# Designing a minibinder for a DNA ligase D phosphoesterase domain

The target is a DNA ligase D 3'-phosphoesterase domain-containing protein from Nocardioides.

Target sequence: MTSRFVLHDHRKPSPHFDLRLEEDGVLRSWAVPKGLPDDSAHDRLAVIVGDHDLDHVAYEDEHKTIADEGTWEEHDRDERRFVFSLHGRDGVRRYALIHTGGNQWLLHLTKEQPRSG

Starting binder sequence: SYSREEFAIIREVAALLRDNGLSKSLIRRFLRAILRNPNLAARESIESIRRIAKDPSFSREQLESAVEDQIDYLNQ

In silico complex, binder last:
């Protein structure tokens, strides 16, 4: 449980979010144009992008701010599906990333959530 | 522009969306978005929506949400 995540809020090239998960010495990253899903009925597009150096986890500038941060925890993973929890500023939420083709994934808020923490 | 084969896939996707019960308006918005600029993003969008529409593990609401997000993404 020492792996960090950050959700960056960007203004450029157009308004969007980046979800970054620290793993294997890099930040695995997805652009999430509309941000993290708020309920389990409505998934969000996530587009996998290139890995970033770990120094980027705290990076901010005029066009990029930290919208959420904390640690993440893996629950399950295979070639198409990656289930994890984010331990963020407002608590713990569990998500699934589901590969749909090319660089595109769906980001899903799972119906079952960890106990209130 | 799209090839003949790619247009066949686009027609297949439109039919899949109708069969899944998506509104005519939403389907038209999606078709307009992918036809406006036949680039890599549009082609990936077509294939992604095709895969979601064919997979029974996704609900209609998940498919609708995915289509809405693709339209917004392509229109940026």
């Amino acid at each position: 449980m020492t792996s960090r995540f950050v959700l960056h809020d960007h203004r450029k090239p157009s308004p969007h979010f980046d979800l970054r998960l620290e793993e294997d010495g890099v930040l695995r990253s997805w652009a999430v144009p509309k941000g993290l899903p708020d309920d389990s009925a409505h998934d969000r597009l996530a587009v996998i992008v290139g890995d970033h150096d770990l120094d980027h986890v705290a990076y901010e500038d005029e066009h990029k701010t930290i919208a959420d941060e904390g640690t993440w925890e893996e629950h399950d993973r295979d070639e198409r599906r990656f289930v994890f929890s984010l331990h963020g500023r407002d608590g713990v939420r569990r998500y699934a990333l589901i590969h749909t083709g090319g660089n595109q994934w769906l980001l899903h808020l799972t119906k079952e959530q960890p106990r209130s923490g | 522009s799209y090839s003949r084969e790619e247009f066949a896939i686009i027609r297949e996707v439109a039919a899949l969306l109708r069969d899944n019960g998506l509104s005519k308006s939403l389907i038209r918005r999606f078709l307009r978005a992918i036809l406006r600029n036949p680039n890599l993003a549009a082609r990936e969008s077509i294939e992604s929506i095709r895969r979601i529409a064919k997979d029974p593990s996704f609900s209609r609401e998940q498919l609708e949400s995915a289509v809405e997000d693709q339209i917004d993404y392509l229109n940026q």

Every structure and binding outcome here is a computational prediction, and none comes from an assay.

## Design 1

Should I expect mutating the binder's serine 48 to arginine, arginine 51 to lysine and glutamate 61 to tyrosine to boost binding?

Prediction: No, expect a steep decline from the starting design, our first incumbent. On the binder's third helix, Ser48 hydrogen-bonds to target Thr100 and rests against Gln104, while Arg51 also contacts Thr100. Binder Glu61 only grazes target Ala41. Arginine may be too bulky for serine's place, but the variant cannot be placed reliably on the target, and no mutation can be singled out.

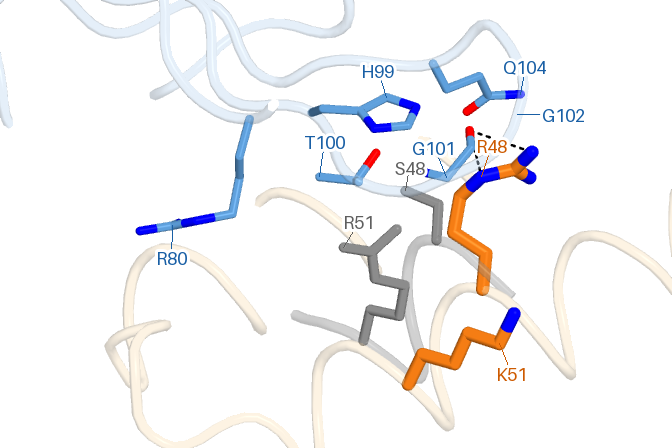
Serine 48 to arginine and arginine 51 to lysine near target Arg80, Thr100 and Gln104, with old side chains gray, new ones orange and target residues blue. Dashes in these pictures mark polar contacts in a single prediction; the discussion ignores those that don't recur across predictions.

## Design 2

Is the variant with aspartate 55 to glutamate, glutamine 62 to glutamate and alanine 66 to leucine an upgrade or a downgrade?

Prediction: A large downgrade, with no dependable binding pose. In the incumbent, Asp55 forms a salt bridge with target Arg80, Gln62 hydrogen-bonds to target Asp43, and Ala66 just brushes target Leu106. Glutamate at 62 would face another acid, one plausible cause of the loss.

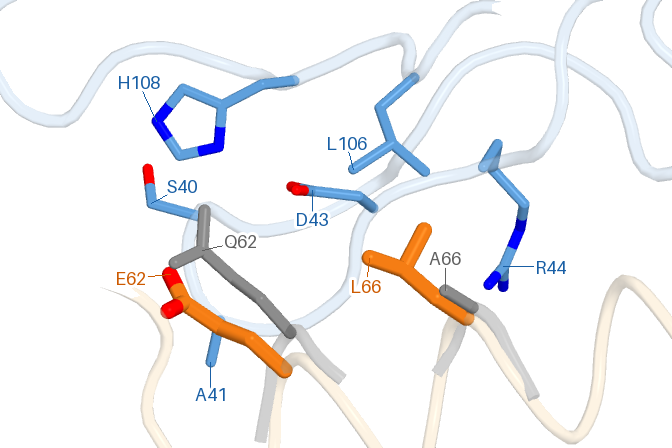
Glutamine 62 to glutamate and alanine 66 to leucine, overlaid on the incumbent's pose near target Asp43 and Leu106.

## Design 3

What's arginine 51 to aspartate likely to do to binding?

Prediction: Likely diminish it sharply. Binder Arg51 sits near the like-charged target Arg80, so an acid looks attractive, yet the complex becomes uncertain. Arginine also lies against target Thr100 and hydrogen-bonds to its backbone. Short, charged aspartate probably cannot replace that coverage.

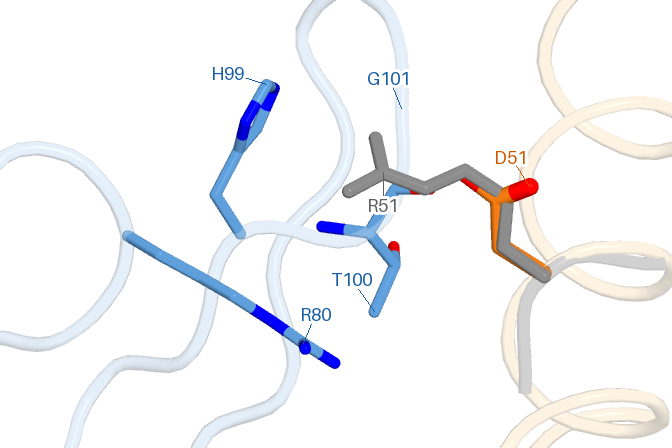
Arginine 51 to aspartate beside target Arg80 and Thr100.

## Design 4

Is aspartate 72 to glutamate likely to strengthen binding?

Prediction: No, it probably weakens it. On the binder's fourth helix, Asp72 both packs against target Lys34 and forms a salt bridge with it. Glutamate keeps the bridge but loses the packing, suggesting that the shorter acid fits this lysine more snugly.

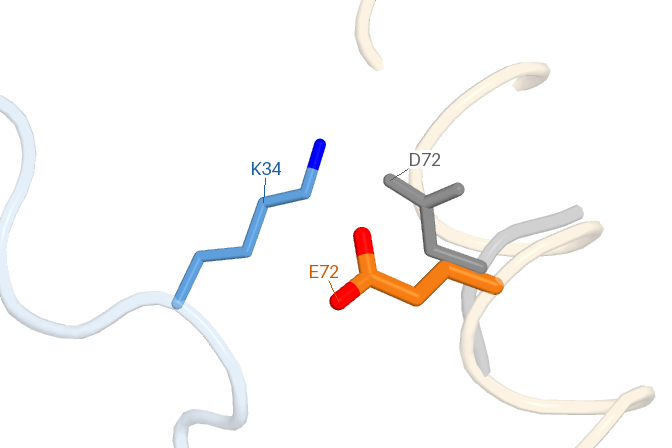
Aspartate 72 to glutamate beside target Lys34.

## Design 5

Should I expect isoleucine 52 to tyrosine, aspartate 69 to glutamate and glutamine 70 to arginine to boost binding?

Prediction: No, expect a decline. Tyr52 keeps isoleucine's contacts with target Thr100 and Leu106. Glu69 retains the salt bridge to target Lys34 and the hydrogen bond to Leu45's backbone. Arg70 keeps glutamine's hydrogen bond to target Gln104 and adds one to Thr100. However, neither 69 nor 70 now packs against target Leu45, and binder Ser48 stops packing against Gln104. Lost packing may outweigh the new hydrogen bonds, including those gained by binder Ala41, Ser45 and Ser48.

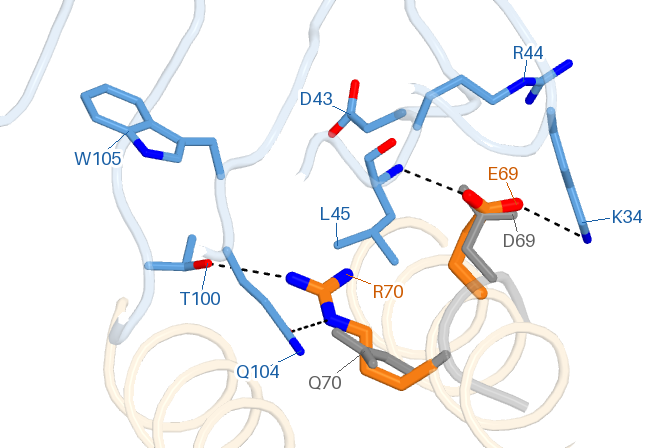
Aspartate 69 to glutamate and glutamine 70 to arginine near target Lys34, Leu45, Thr100 and Gln104.

## Design 6

For binding to the target, is the arginine 51 to phenylalanine variant an upgrade or a downgrade?

Prediction: An upgrade, and it becomes the incumbent. Phenylalanine gives up the backbone hydrogen bond to target Thr100 but still packs against that residue, and it removes a positive charge next to target Arg80. Given the result with aspartate, the likely benefit is relieving repulsion while keeping a broad surface over Thr100.

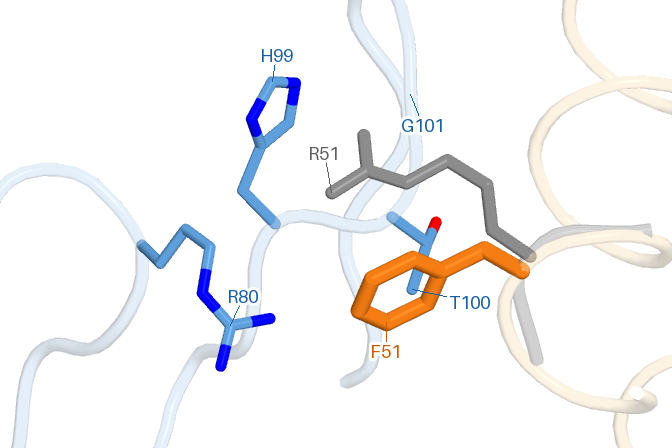
Arginine 51 to phenylalanine beside target Arg80 and Thr100.

## Design 7

What are phenylalanine 7 to leucine, glutamate 47 to arginine and glutamine 70 to histidine likely to do to binding?

Prediction: Likely diminish it greatly. Binder position 7 has no lasting target contact either way. Glu47 rests on target Gly101, whereas Arg47 only skims that area. His70 packs against target Leu45 and Gln104 but lacks glutamine's hydrogen bond to the latter, and binder Glu44 loses its bond to target Asn103's backbone. These losses may matter more than the bonds that binder Ser65 and Asp69 gain with target Arg44.

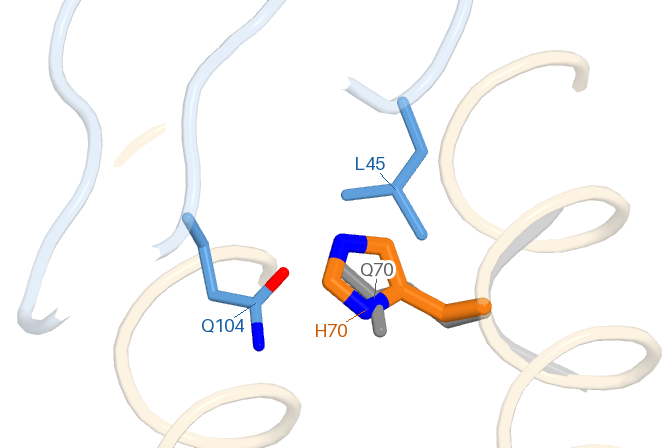
Glutamine 70 to histidine near target Leu45 and Gln104.

## Design 8

Are serine 48 to aspartate, phenylalanine 51 to methionine and phenylalanine 58 to tyrosine likely to strengthen binding?

Prediction: No, they probably weaken it severely, leaving no credible pose. Binder Ser48 and Phe51 both engage target Thr100, and Phe58, in a loop, lies against target Leu106. Adding a charge and a hydroxyl to this patch while removing a ring could disturb its packing.

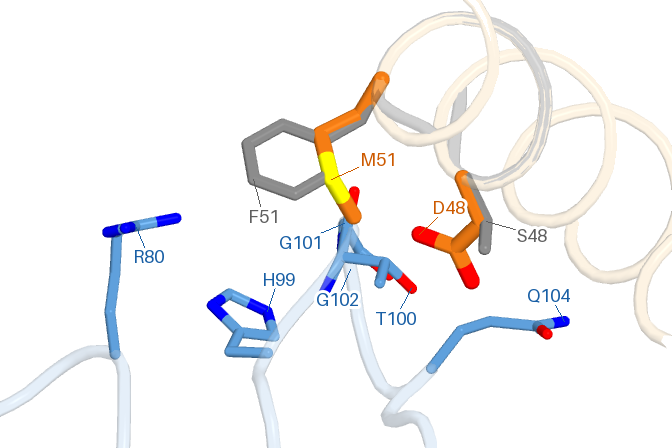
Phenylalanine 51 to methionine and serine 48 to aspartate, overlaid on the incumbent's pose near target Arg80, Thr100 and Gln104.

## Design 9

Should I expect glutamate 44 to arginine to boost binding?

Prediction: No, expect a major decline, with the binder's placement unresolved. Binder Glu44 nestles against target Gly102 and Gln104 and hydrogen-bonds to the backbone of Asn103. A carboxylate can accept a bond from a backbone NH, while arginine's side chain is a donor, which may explain the mismatch with this target loop.

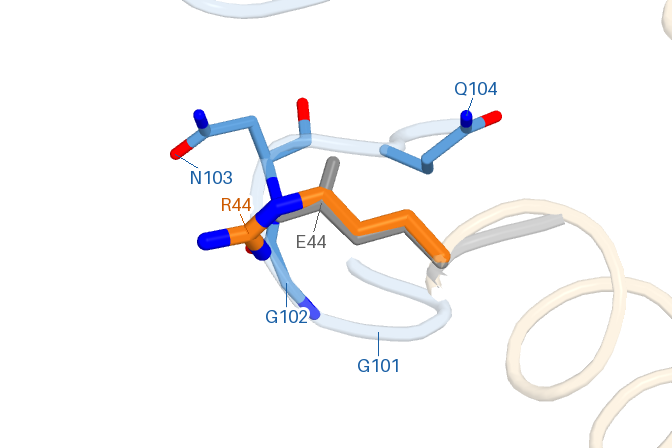
Glutamate 44 to arginine, overlaid on the incumbent's pose near target Gly102, Asn103 and Gln104.

## Design 10

Is the variant with glutamate 44 to arginine, serine 48 to methionine and glutamate 61 to leucine an upgrade or a downgrade?

Prediction: A large downgrade, again without a trustworthy pose. Arg44 was costly alone, and the other mutations do not rescue it. Methionine lacks the hydroxyl that binder Ser48 offers target Thr100, while binder Glu61 has only marginal contact with target Ala41 and His42 to lose.

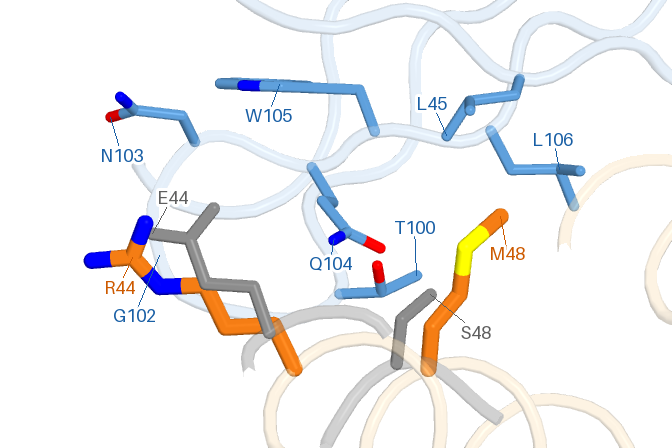
Glutamate 44 to arginine and serine 48 to methionine near target Thr100, Asn103 and Gln104.

## Design 11

What are glutamate 44 to valine, serine 48 to valine and glutamine 62 to asparagine likely to do to binding?

Prediction: Likely diminish it drastically, and no clear binding arrangement emerges. Valine's side chain cannot make the hydrogen bonds that binder Glu44 and Ser48 form with target Asn103 and Thr100. Asparagine keeps Gln62's amide but may fall short of target Asp43. Any of these could contribute.

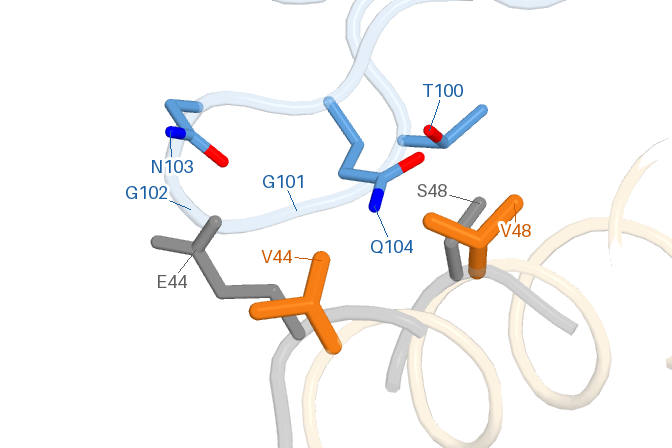
Glutamate 44 to valine and serine 48 to valine near target Thr100, Asn103 and Gln104.

## Design 12

Is serine 25 to glycine likely to strengthen binding?

Prediction: No, probably neutral, so the incumbent stays. This position on the binder's second helix makes no sustained target contact with either residue. Glycine can destabilize a helix, but no cost is apparent here.

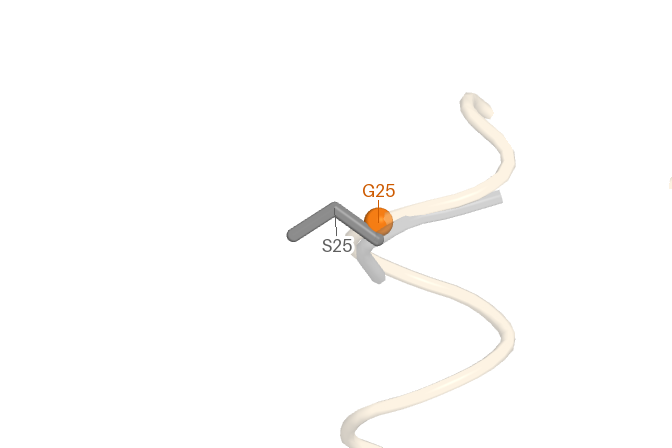
Serine 25 to glycine, with no target residue close enough to draw.

## Design 13

Should I expect glutamine 62 to lysine, aspartate 69 to lysine and tyrosine 73 to leucine to boost binding?

Prediction: No, expect a steep decline and an uncertain complex. Lys62 could in principle pair with target Asp43, as Gln62 does by hydrogen bonding. But Lys69 replaces the salt-bridge partner of target Lys34 with a like charge, and Leu73 removes the ring covering target Leu45 and Val47. Charge reversal is a reasonable suspect, though it is not tested alone.

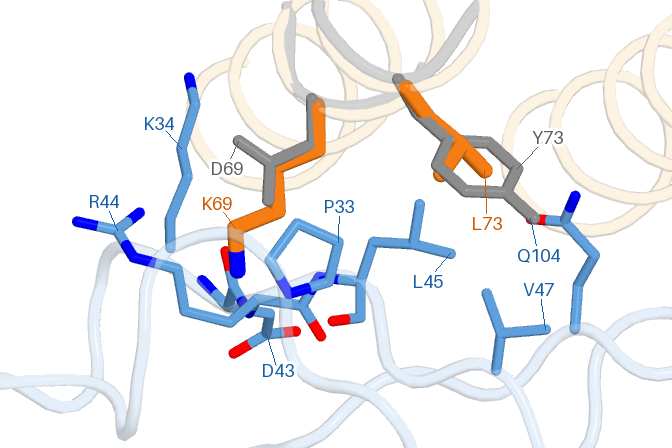
Aspartate 69 to lysine and tyrosine 73 to leucine, overlaid on the incumbent's pose near target Lys34, Leu45 and Val47.

## Design 14

For binding to the target, is the tyrosine 73 to phenylalanine variant an upgrade or a downgrade?

Prediction: A downgrade. Both rings pack against Leu45 and Val47 on a target strand. The hydroxyl is the only chemical difference, and the contacts do not explain why it helps.

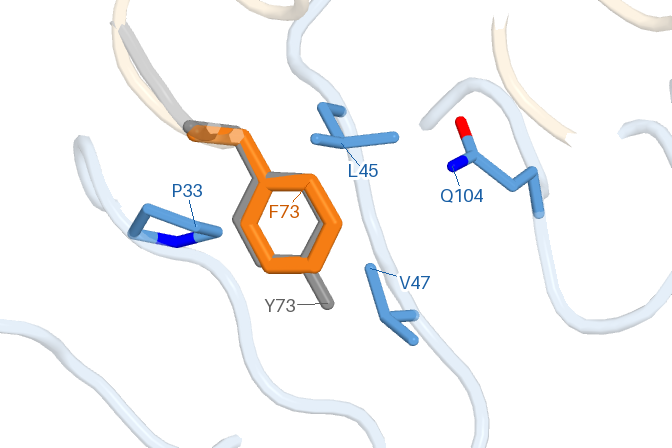
Tyrosine 73 to phenylalanine near target Leu45 and Val47.

## Design 15

What are phenylalanine 51 to methionine, glutamate 61 to aspartate and aspartate 72 to serine likely to do to binding?

Prediction: Likely diminish it greatly, with no convincing pose. Binder position 61 is peripheral, but flexible methionine replaces the ring on target Thr100, and serine cannot form Asp72's salt bridge with target Lys34. Weakening both patches at once may be too much.

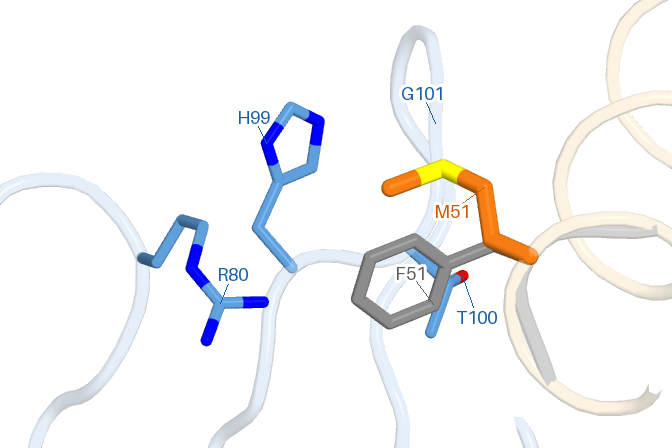
Phenylalanine 51 to methionine, overlaid on the incumbent's pose near target Arg80 and Thr100.

## Design 16

Are isoleucine 9 to glutamate, glutamate 47 to glutamine and glutamine 70 to arginine likely to strengthen binding?

Prediction: Yes, likely, and all three pass into the new incumbent. Binder position 9 stays out of steady contact, and Gln47 only brushes target Gly101, where glutamate packed. Arg70 preserves both the packing on target Leu45 and the hydrogen bond to Gln104, which also gains a bond from binder Ser45. In design 5, Arg70 lost Leu45, so its fit appears to depend on the accompanying mutations. None can be credited individually.

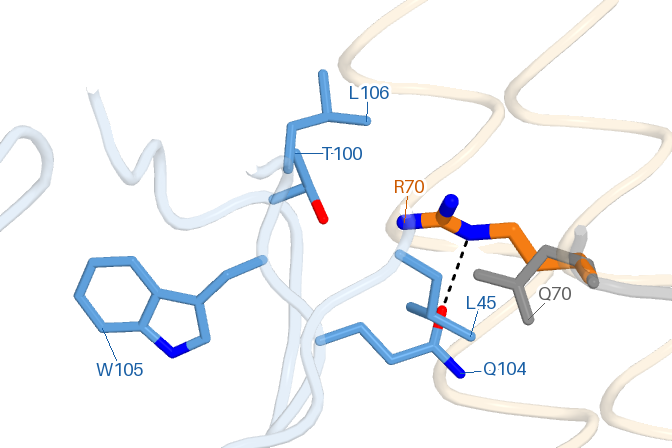
Glutamine 70 to arginine near target Leu45, Thr100 and Gln104.

## Design 17

Should I expect serine 45 to asparagine, aspartate 69 to leucine and aspartate 72 to glutamine to boost binding?

Prediction: No, expect a severe decline, with the pose in doubt. Both binder acids that pair with target Lys34 disappear, and leucine's side chain cannot hydrogen-bond to target Leu45's backbone. Asparagine may also disturb binder Ser45's bond to target Gln104.

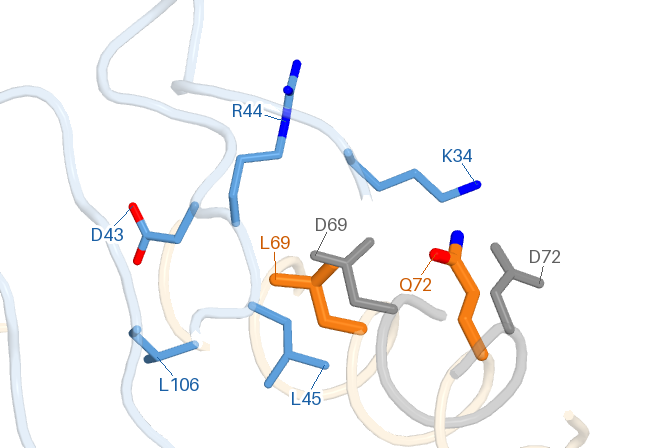
Aspartate 69 to leucine and aspartate 72 to glutamine near target Lys34 and Leu45.

## Design 18

Is the variant with phenylalanine 58 to histidine, serine 65 to glutamine and glutamate 68 to lysine an upgrade or a downgrade?

Prediction: A large downgrade, without a reliable pose. Binder Phe58 covers target Ile98 and Leu106, a greasy surface that probably suits histidine less. Ser65 fits against target His42 and hydrogen-bonds to Asp43's backbone, where glutamine may be crowded. Glu68 grazes target Lys34, so lysine there could add repulsion.

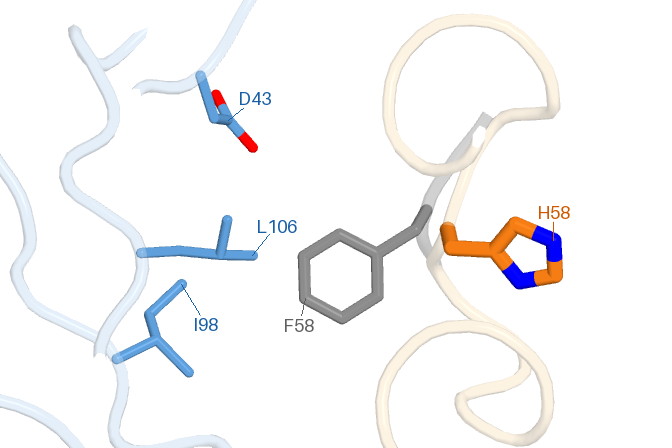
Phenylalanine 58 to histidine, overlaid on the incumbent's pose near target Ile98 and Leu106.

## Design 19

What's isoleucine 46 to valine likely to do to binding?

Prediction: Likely nothing, and the incumbent stands. Although it sits on the binder's third helix among interface residues, neither side chain keeps contact with the target, so trimming a methyl group presumably matters little.

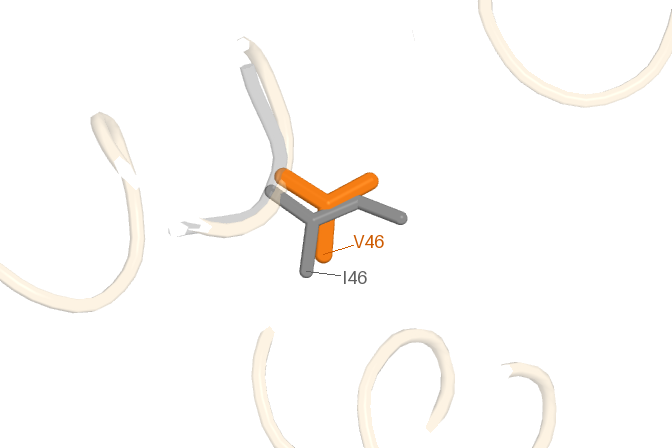
Isoleucine 46 to valine, with no target residue close enough to draw.

## What does this target want from a binder?

Design 16 is the best overall, with a confidently modelled interface and predicted binding far better than the start. It carries isoleucine 9 to glutamate, glutamate 47 to glutamine, arginine 51 to phenylalanine and glutamine 70 to arginine.

Final binder sequence: SYSREEFAEIREVAALLRDNGLSKSLIRRFLRAILRNPNLAARESIQSIRFIAKDPSFSREQLESAVEDRIDYLNQ

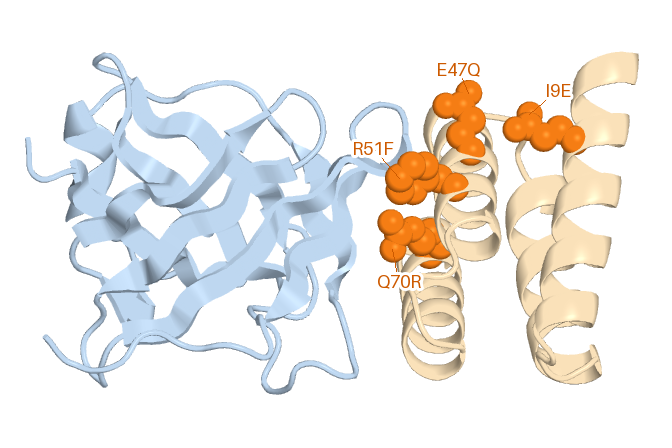
The final complex, with the target pale blue, the binder pale orange and side chains that differ from the start as orange spheres.

The predictions favor nonpolar cover for the target's strands. Binder Phe51 lies on target Thr100 and, in the final model, Arg80. Binder Ile52 and Phe58 cover target Thr100, Leu106 and Ile98 between them. Over target Leu45 and Val47, tyrosine at 73 does better than phenylalanine.

They also favor closely fitted polar partners: Asp69 and Asp72 for target Lys34, Glu44 for target Asn103's backbone, Ser48 for target Thr100, Ser45 and Arg70 for target Gln104, and Gln62 and Ser65 for target Asp43. Support for most of these comes from contacts and combined mutations, so their individual worth is uncertain.

The clearest things to avoid, each predicted to hurt on its own, are arginine at 44, aspartate at 51, glutamate at 72 and phenylalanine at 73. Combinations that replace Ser48 or remove the acids facing target Lys34 also fare poorly.